Q: The target is a WxL domain-containing protein from Actinomycetes: MHETSIAHDAGSVFADLPSKDGFTWRPHALVEKWDQEQVDWVARRTGVLVPSGDLLAAHVAPYDVAEAAGNLLTTAGLNRLTSLLIGAGGQALTNTSARLGVGNSTTAAAVGQTDLQASAGSANRQFKVMDATYPQQSNGVVTAKSTFATGEANFAWQEWCLDIGTPTVADGTTVNAVMLNRKVESLGTKVSGAWALTVTITIA

The starting binder is a nanobody, numbered sequentially along its chain: DVQLVESGGGLVQPGGSLRLSCAASESIEFMLGLAWYRQGPGEQRELVAVIVIGDRKHYADSVKGRFTISRDNAKNMVYLLMSNLRPEDTAVYYCNRRTREPWGQGTQVTVSS

A: All structures and binding effects here are computed predictions, with no experimental measurements behind them.

Q: Does R98G/R100T weaken or strengthen binding to the target?

A: It greatly strengthens predicted binding, and this design becomes the template for further edits. In the binder's CDR3 loop, Arg98 forms a salt bridge with target Glu185 and hydrogen-bonds to the target's Glu67 backbone, while Arg100 bonds to target Thr189. Gly98 and Thr100 only graze the target, and binder Thr99 loses its bond to target Asp64. These lost contacts do not explain the gain.

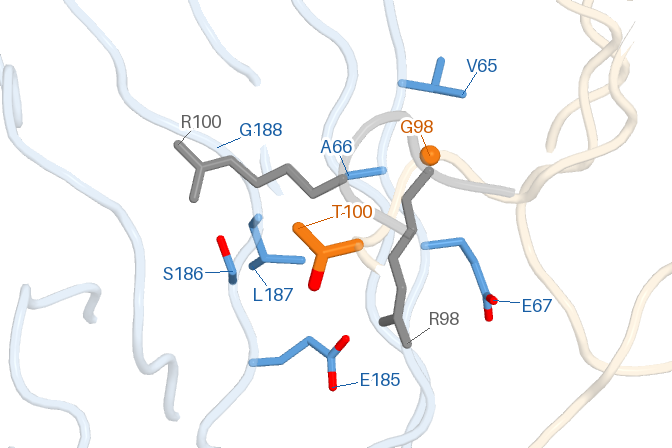
R98G/R100T is shown near target Glu67, Glu185 and Ser186, with old side chains gray, new ones orange and target residues blue. In every panel, a dashed line is a polar contact in that particular model; a bond that most other predictions lack is treated as absent in the text.

Q: How does the R97Y/G98P design bind compared with the template?

A: Far more weakly, by prediction, so the template stays. Binder Arg97 holds target Glu67 through a salt bridge and a backbone-to-backbone hydrogen bond. The new design cannot be placed reliably, but tyrosine removes the charge and proline restricts the neighbouring backbone, so either could be responsible.

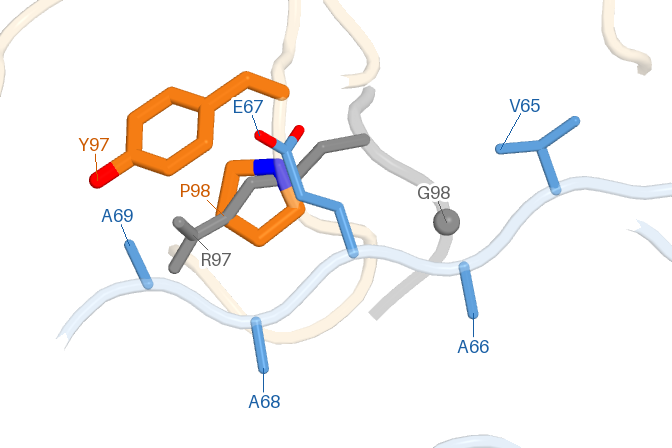
R97Y/G98P is shown beside target residues Val65 to Ala69.

Q: Quick check on T99S: gain, loss, or wash?

A: A predicted gain, and it is carried forward. Binder Thr99 only brushes the target in this template, whereas Ser99 hydrogen-bonds to target Asp64 through both backbone and side chain. Binder Tyr37 loses a bond to the target's Val65 backbone. Dropping threonine's methyl group may let the hydroxyl settle more easily beside the carboxylate.

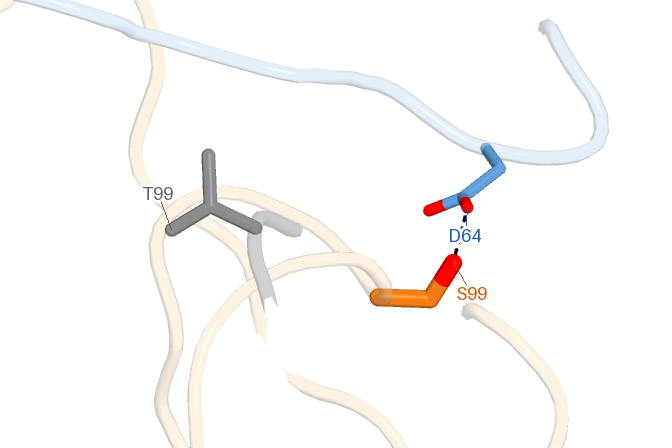
T99S is shown with target Asp64, the old binder overlaid on the new pose.

Q: Is G33D/T100S affinity-enhancing, affinity-reducing, or affinity-neutral?

A: Strongly affinity-reducing in the prediction, and neither edit is kept. Binder Gly33, in CDR1, lies lightly against target Leu30 and Glu67, while Thr100 bonds to the target's Ser186 backbone and rests on its Leu187. No dependable pose emerges. Serine retains a hydroxyl, so the likelier problem is aspartate adding bulk and negative charge near Glu67, though the edits are not separated.

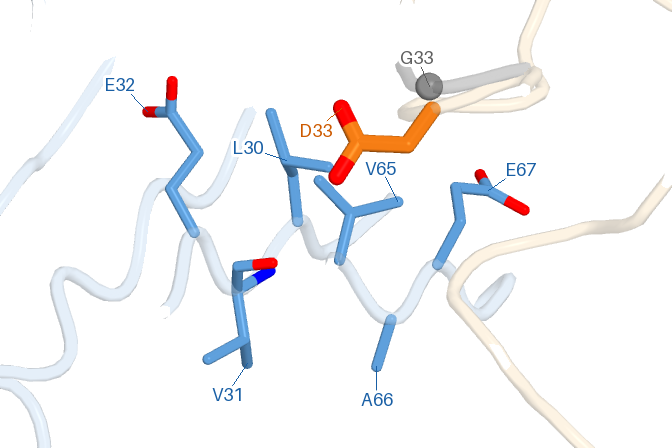
G33D is overlaid on the earlier pose, near target Leu30, Glu32 and Glu67.

Q: Does H58Y/E101S hurt binding?

A: No, it is predicted to help, and both edits enter the template. In CDR2, Tyr58 keeps histidine's packing against target Ala57, Ala61 and Pro62 and adds a hydrogen bond to target Glu32. Binder Ser101 makes no lasting contact, but the edit removes a negative charge near target Glu185. Either change could outweigh the losses: binder Leu47 leaves target Tyr63 and Asp64, and Ser99 gives up its backbone bond to Asp64.

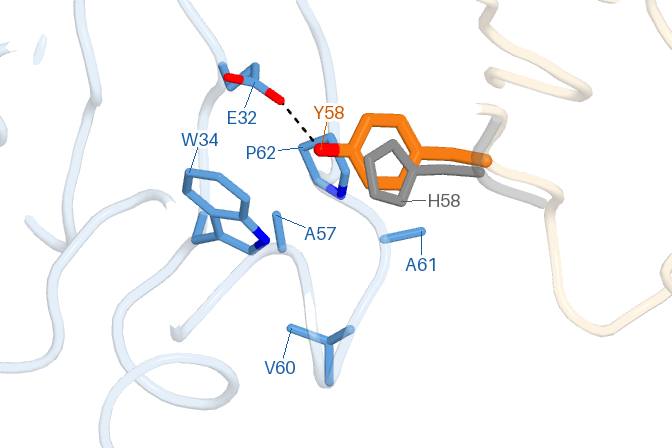
H58Y is shown with target Glu32, Ala57, Ala61 and Pro62.

Q: Does R97E/S101E weaken or strengthen binding?

A: It sharply weakens modelled binding, so the template stands. Binder Glu97 keeps the backbone pairing with target Glu67, but arginine's salt bridge gives way to two neighbouring negative charges. Binder Thr100 also loses its bond to target Ser186. Position 101 has no stable contact before or after, which makes the charge reversal at 97 the more plausible cause.

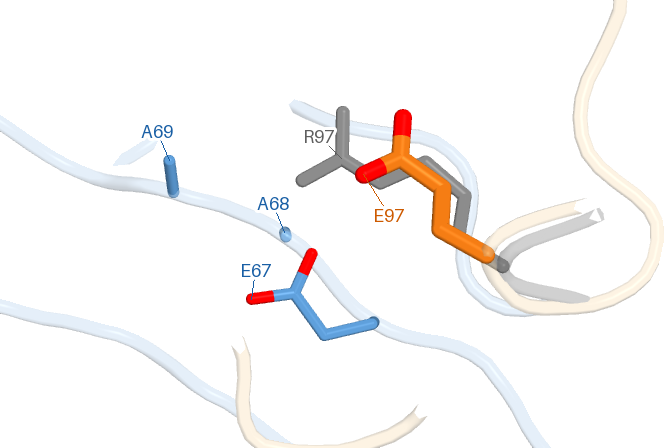
R97E is shown beside target Glu67, Ala68 and Ala69.

Q: Describe how Y58H/T100R binds compared with the template.

A: It is expected to bind more weakly and is set aside. Binder His58 preserves the packing but lacks tyrosine's bond to target Glu32. Arg100 trades threonine's bond to the target's Ser186 backbone for one to its Glu67 backbone, plus a salt bridge with its Glu185. The lost bonds may matter more than the new ones, but neither edit can be singled out.

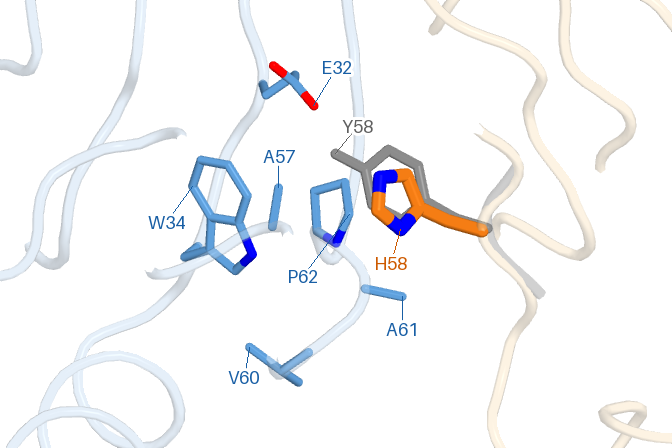
Y58H is shown among target Glu32, Trp34, Ala57 and Pro62.

Q: L32R/G33Y: gain, loss, or wash?

A: A large computed loss, leaving the template unchanged. Binder Leu32 nestles against target His28, Ala29, Leu30 and Thr200, and its backbone bonds to target Glu67. The edited binder has no trustworthy placement. Arginine probably suits this largely nonpolar patch poorly, and tyrosine may not fit where glycine sits.

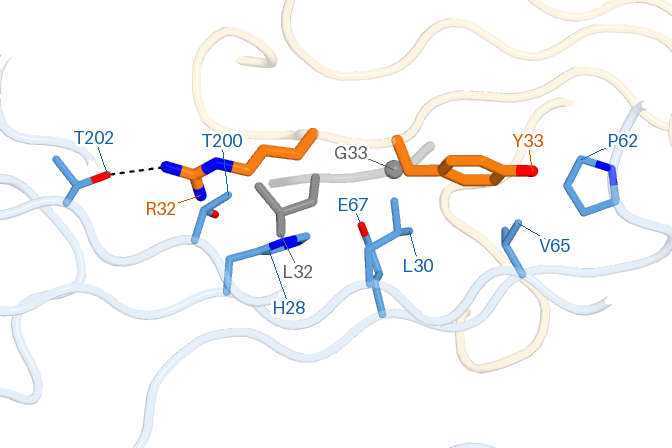
L32R/G33Y is shown near target His28, Leu30, Glu67 and Thr200.

Q: How would you categorise the effect of M31S/R56F on affinity?

A: As strongly reducing predicted affinity, so it is dropped. Binder Met31 lies against target Glu67, and the shorter serine hardly reaches it. In CDR2, Arg56 rests on target Ala57, while Phe56 finds no consistent partner. Both positions lose packing, and new contacts from binder Leu47 to target Asp64 and binder Thr100 to target Leu187 apparently cannot compensate.

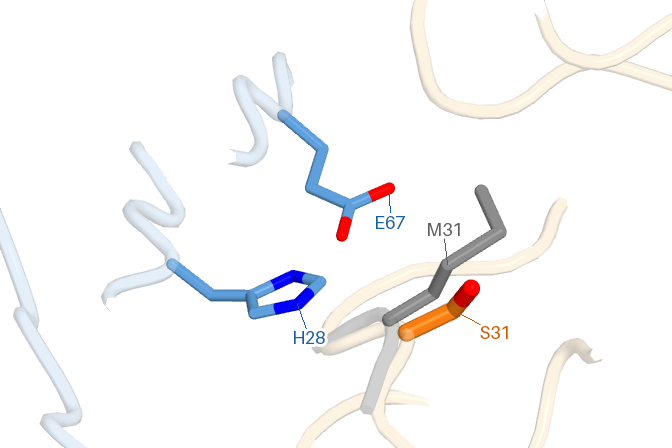
M31S is shown with target His28 and Glu67.

Q: Does A35V/R56F hurt binding?

A: Yes, it hurts predicted binding, and the template stays. Binder residue 35 only skims target Val65, whether alanine or valine. Phe56 keeps just a trace of arginine's contact with target Ala57, although framework residues Tyr37 and Leu47 gain packing on target Asp64. R56F is suspect because both designs carrying it fare worse, but each includes another edit.

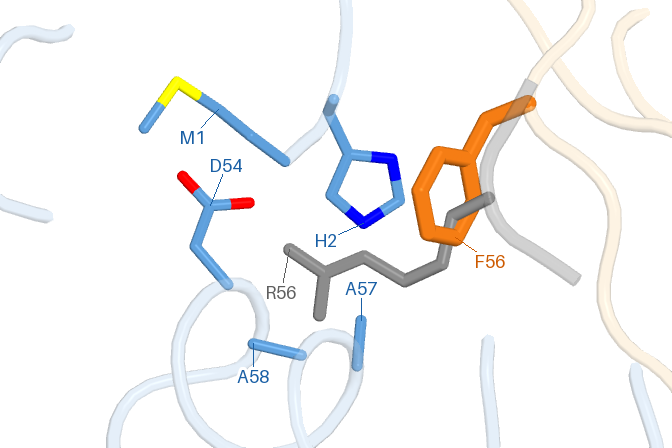
R56F is shown near target Asp54, Ala57 and Ala58.

Q: Does F30I/S99D weaken or strengthen binding?

A: It weakens computed binding greatly and is not kept. The binder's Phe30 spreads across target Arg26, His28 and Thr202, whereas Ile30 retains only the packing and backbone bond with His28. Binder Asp99 gains a salt bridge to target Lys33 and a backbone bond to target Val65, but puts a negative charge beside Asp64, serine's former partner. Binder Met31 also slips off target Glu67. Reduced packing and repulsion may both contribute.

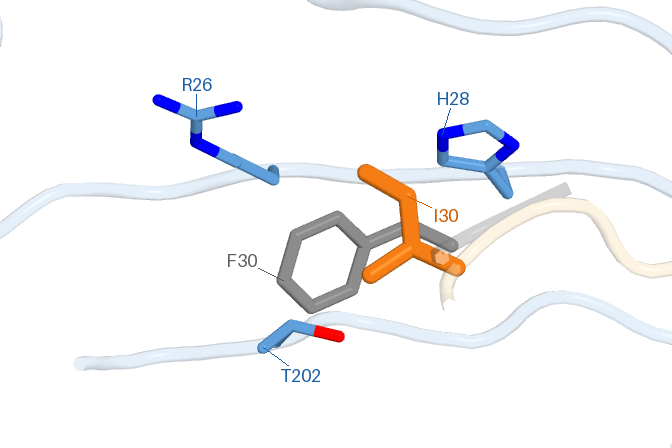
F30I is shown against target Arg26, His28 and Thr202.

Q: How does G33D/T100G compare with the template?

A: It is predicted to bind far more weakly, so the template holds. The new pose is too uncertain to read. Glycine at binder position 100 has no hydroxyl to offer the target's Ser186 backbone, and Asp33 again brings an acid near target Leu30 and Glu67. The similar result with G33D/T100S points toward Asp33, although both designs also replace Thr100.

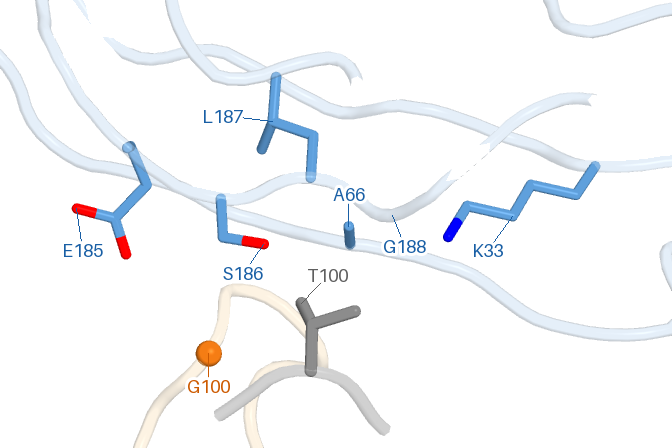
T100G is overlaid on the earlier pose, near target Glu185, Ser186 and Leu187.

Q: Is L32P/Y59L a gain, a loss, or a wash?

A: A heavy predicted loss, and both edits are discarded. Binder Tyr59 has only a glancing contact with target Ala61, while Leu32 supplies broad packing and a backbone bond to target Glu67. With no reliable pose, the cause is an inference: proline lacks both leucine's reach and a backbone amide hydrogen, and could distort CDR1.

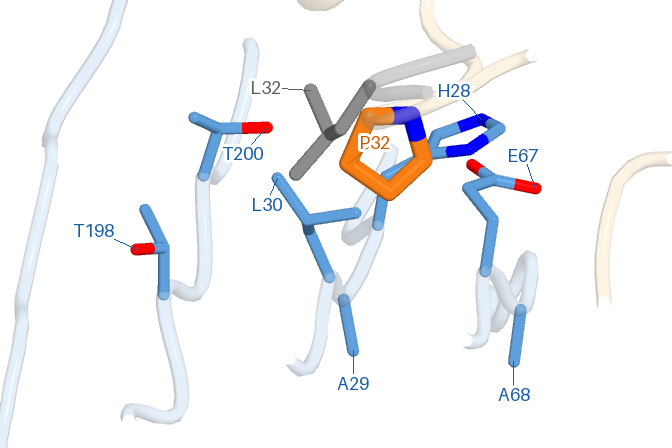
L32P is overlaid on the earlier pose, beside target His28, Leu30, Glu67 and Thr200.

Q: Categorise F30L/R97W: does it enhance affinity, reduce it, or leave it alone?

A: It greatly reduces modelled affinity, and the template remains. Binder Leu30 keeps the same target partners as phenylalanine. Trp97, however, loses arginine's salt bridge and hydrogen bonds with target Glu67 and scarcely meets it. Binder Leu32 and Gly33 pick up contacts with Glu67 as Met31 loses its own. This suggests position 97 is the main cost, without clearing F30L.

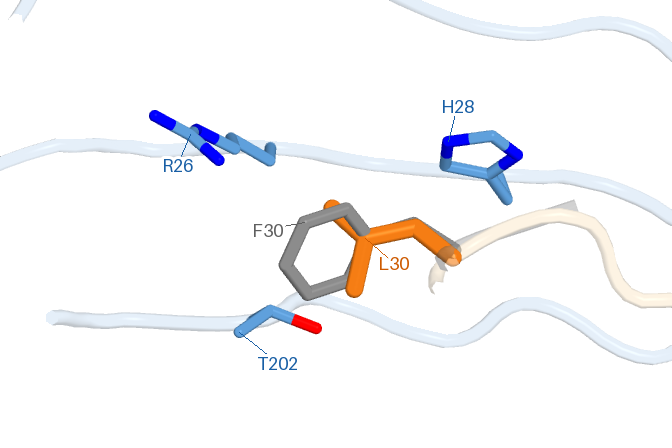
F30L is shown with target Arg26, His28 and Thr202.

Q: Does Y58H/S99T hurt binding?

A: Yes, predicted binding suffers badly, so neither reversal is adopted. Binder His58 again lacks the bond to target Glu32. Thr99 still hydrogen-bonds to target Asp64 and adds packing there, but neighbouring Thr100 loses its bond to target Ser186. The extra methyl may shift CDR3, though the contacts only partly explain so large a drop.

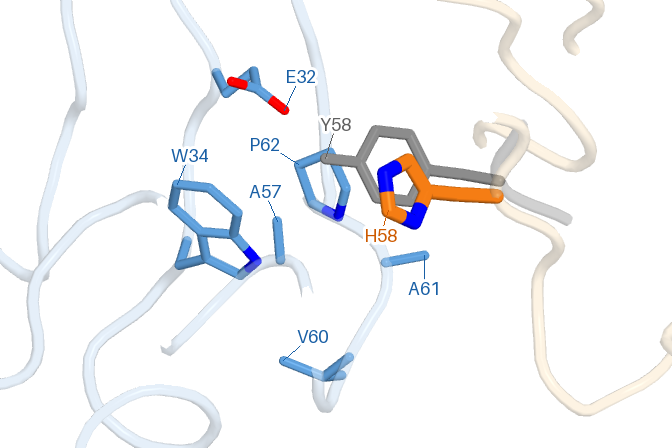
Y58H is shown beside target Glu32, Ala57, Ala61 and Pro62.

Q: Does L32Y/G98Y weaken or strengthen binding?

A: It is expected to weaken binding severely, and the template is retained. Binder Leu32 fits against the patch around target Leu30, and Gly98 passes close to target Asp64, Val65 and Ala66. No convincing pose is found with the tyrosines, whose large rings could crowd either site.

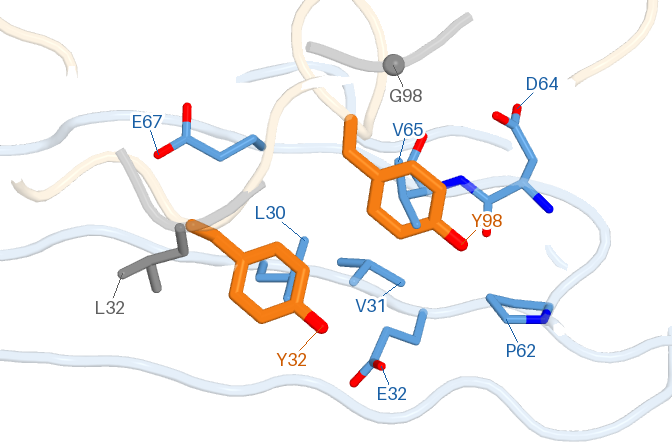
L32Y/G98Y is overlaid on the earlier pose, near target Leu30, Asp64, Val65 and Glu67.

Q: Which design is best overall?

A: The one carrying H58Y/R98G/T99S/R100T/E101S, which has a confidently modelled interface and is predicted to bind far better than the start: DVQLVESGGGLVQPGGSLRLSCAASESIEFMLGLAWYRQGPGEQRELVAVIVIGDRKYYADSVKGRFTISRDNAKNMVYLLMSNLRPEDTAVYYCNRGSTSPWGQGTQVTVSS

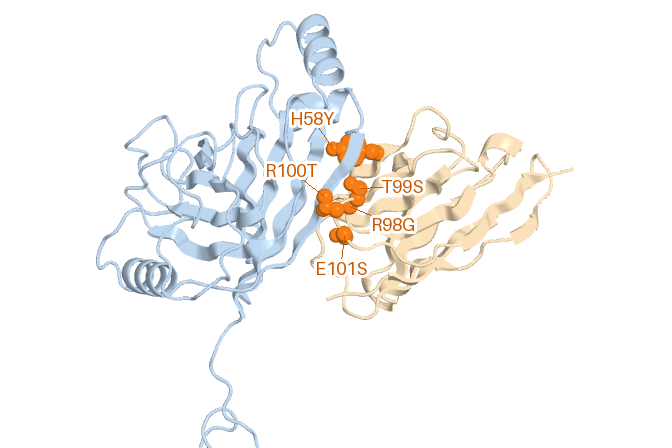
The whole final complex is shown with the target pale blue, the binder pale orange and side chains that differ from the start as orange spheres.

Q: What does this target want from a binder?

A: The predictions favor a binder anchored on target Glu67, with Arg97 supplying positive charge and backbone pairing. In CDR1, they favor hydrophobic side chains: Phe30 over target Arg26, His28 and Thr202, Met31 against Glu67, and Leu32 on the patch around target Leu30, followed by a tiny Gly33.

In CDR2, Val50 and Val52 cover target Val65 and Leu30, Arg56 rests on target Ala57, and Tyr58 combines ring packing with a bond to target Glu32. The rest of CDR3 does best with small, uncharged residues: Gly98, Ser99 joining framework Tyr37 in bonding to target Asp64, Thr100 reaching the target's Ser186 backbone, and Ser101.

Most edits come in pairs, so individual preferences remain inferences. With that caution, the predictions disfavor acidic side chains near target Asp64, Glu67 and Glu185, aromatic replacements at binder positions 32, 33, 56, 97 and 98, and proline at 32 or 98. Extra salt bridges are no guarantee either, since designs that pair an arginine with target Glu185 fare worse than their counterparts without it.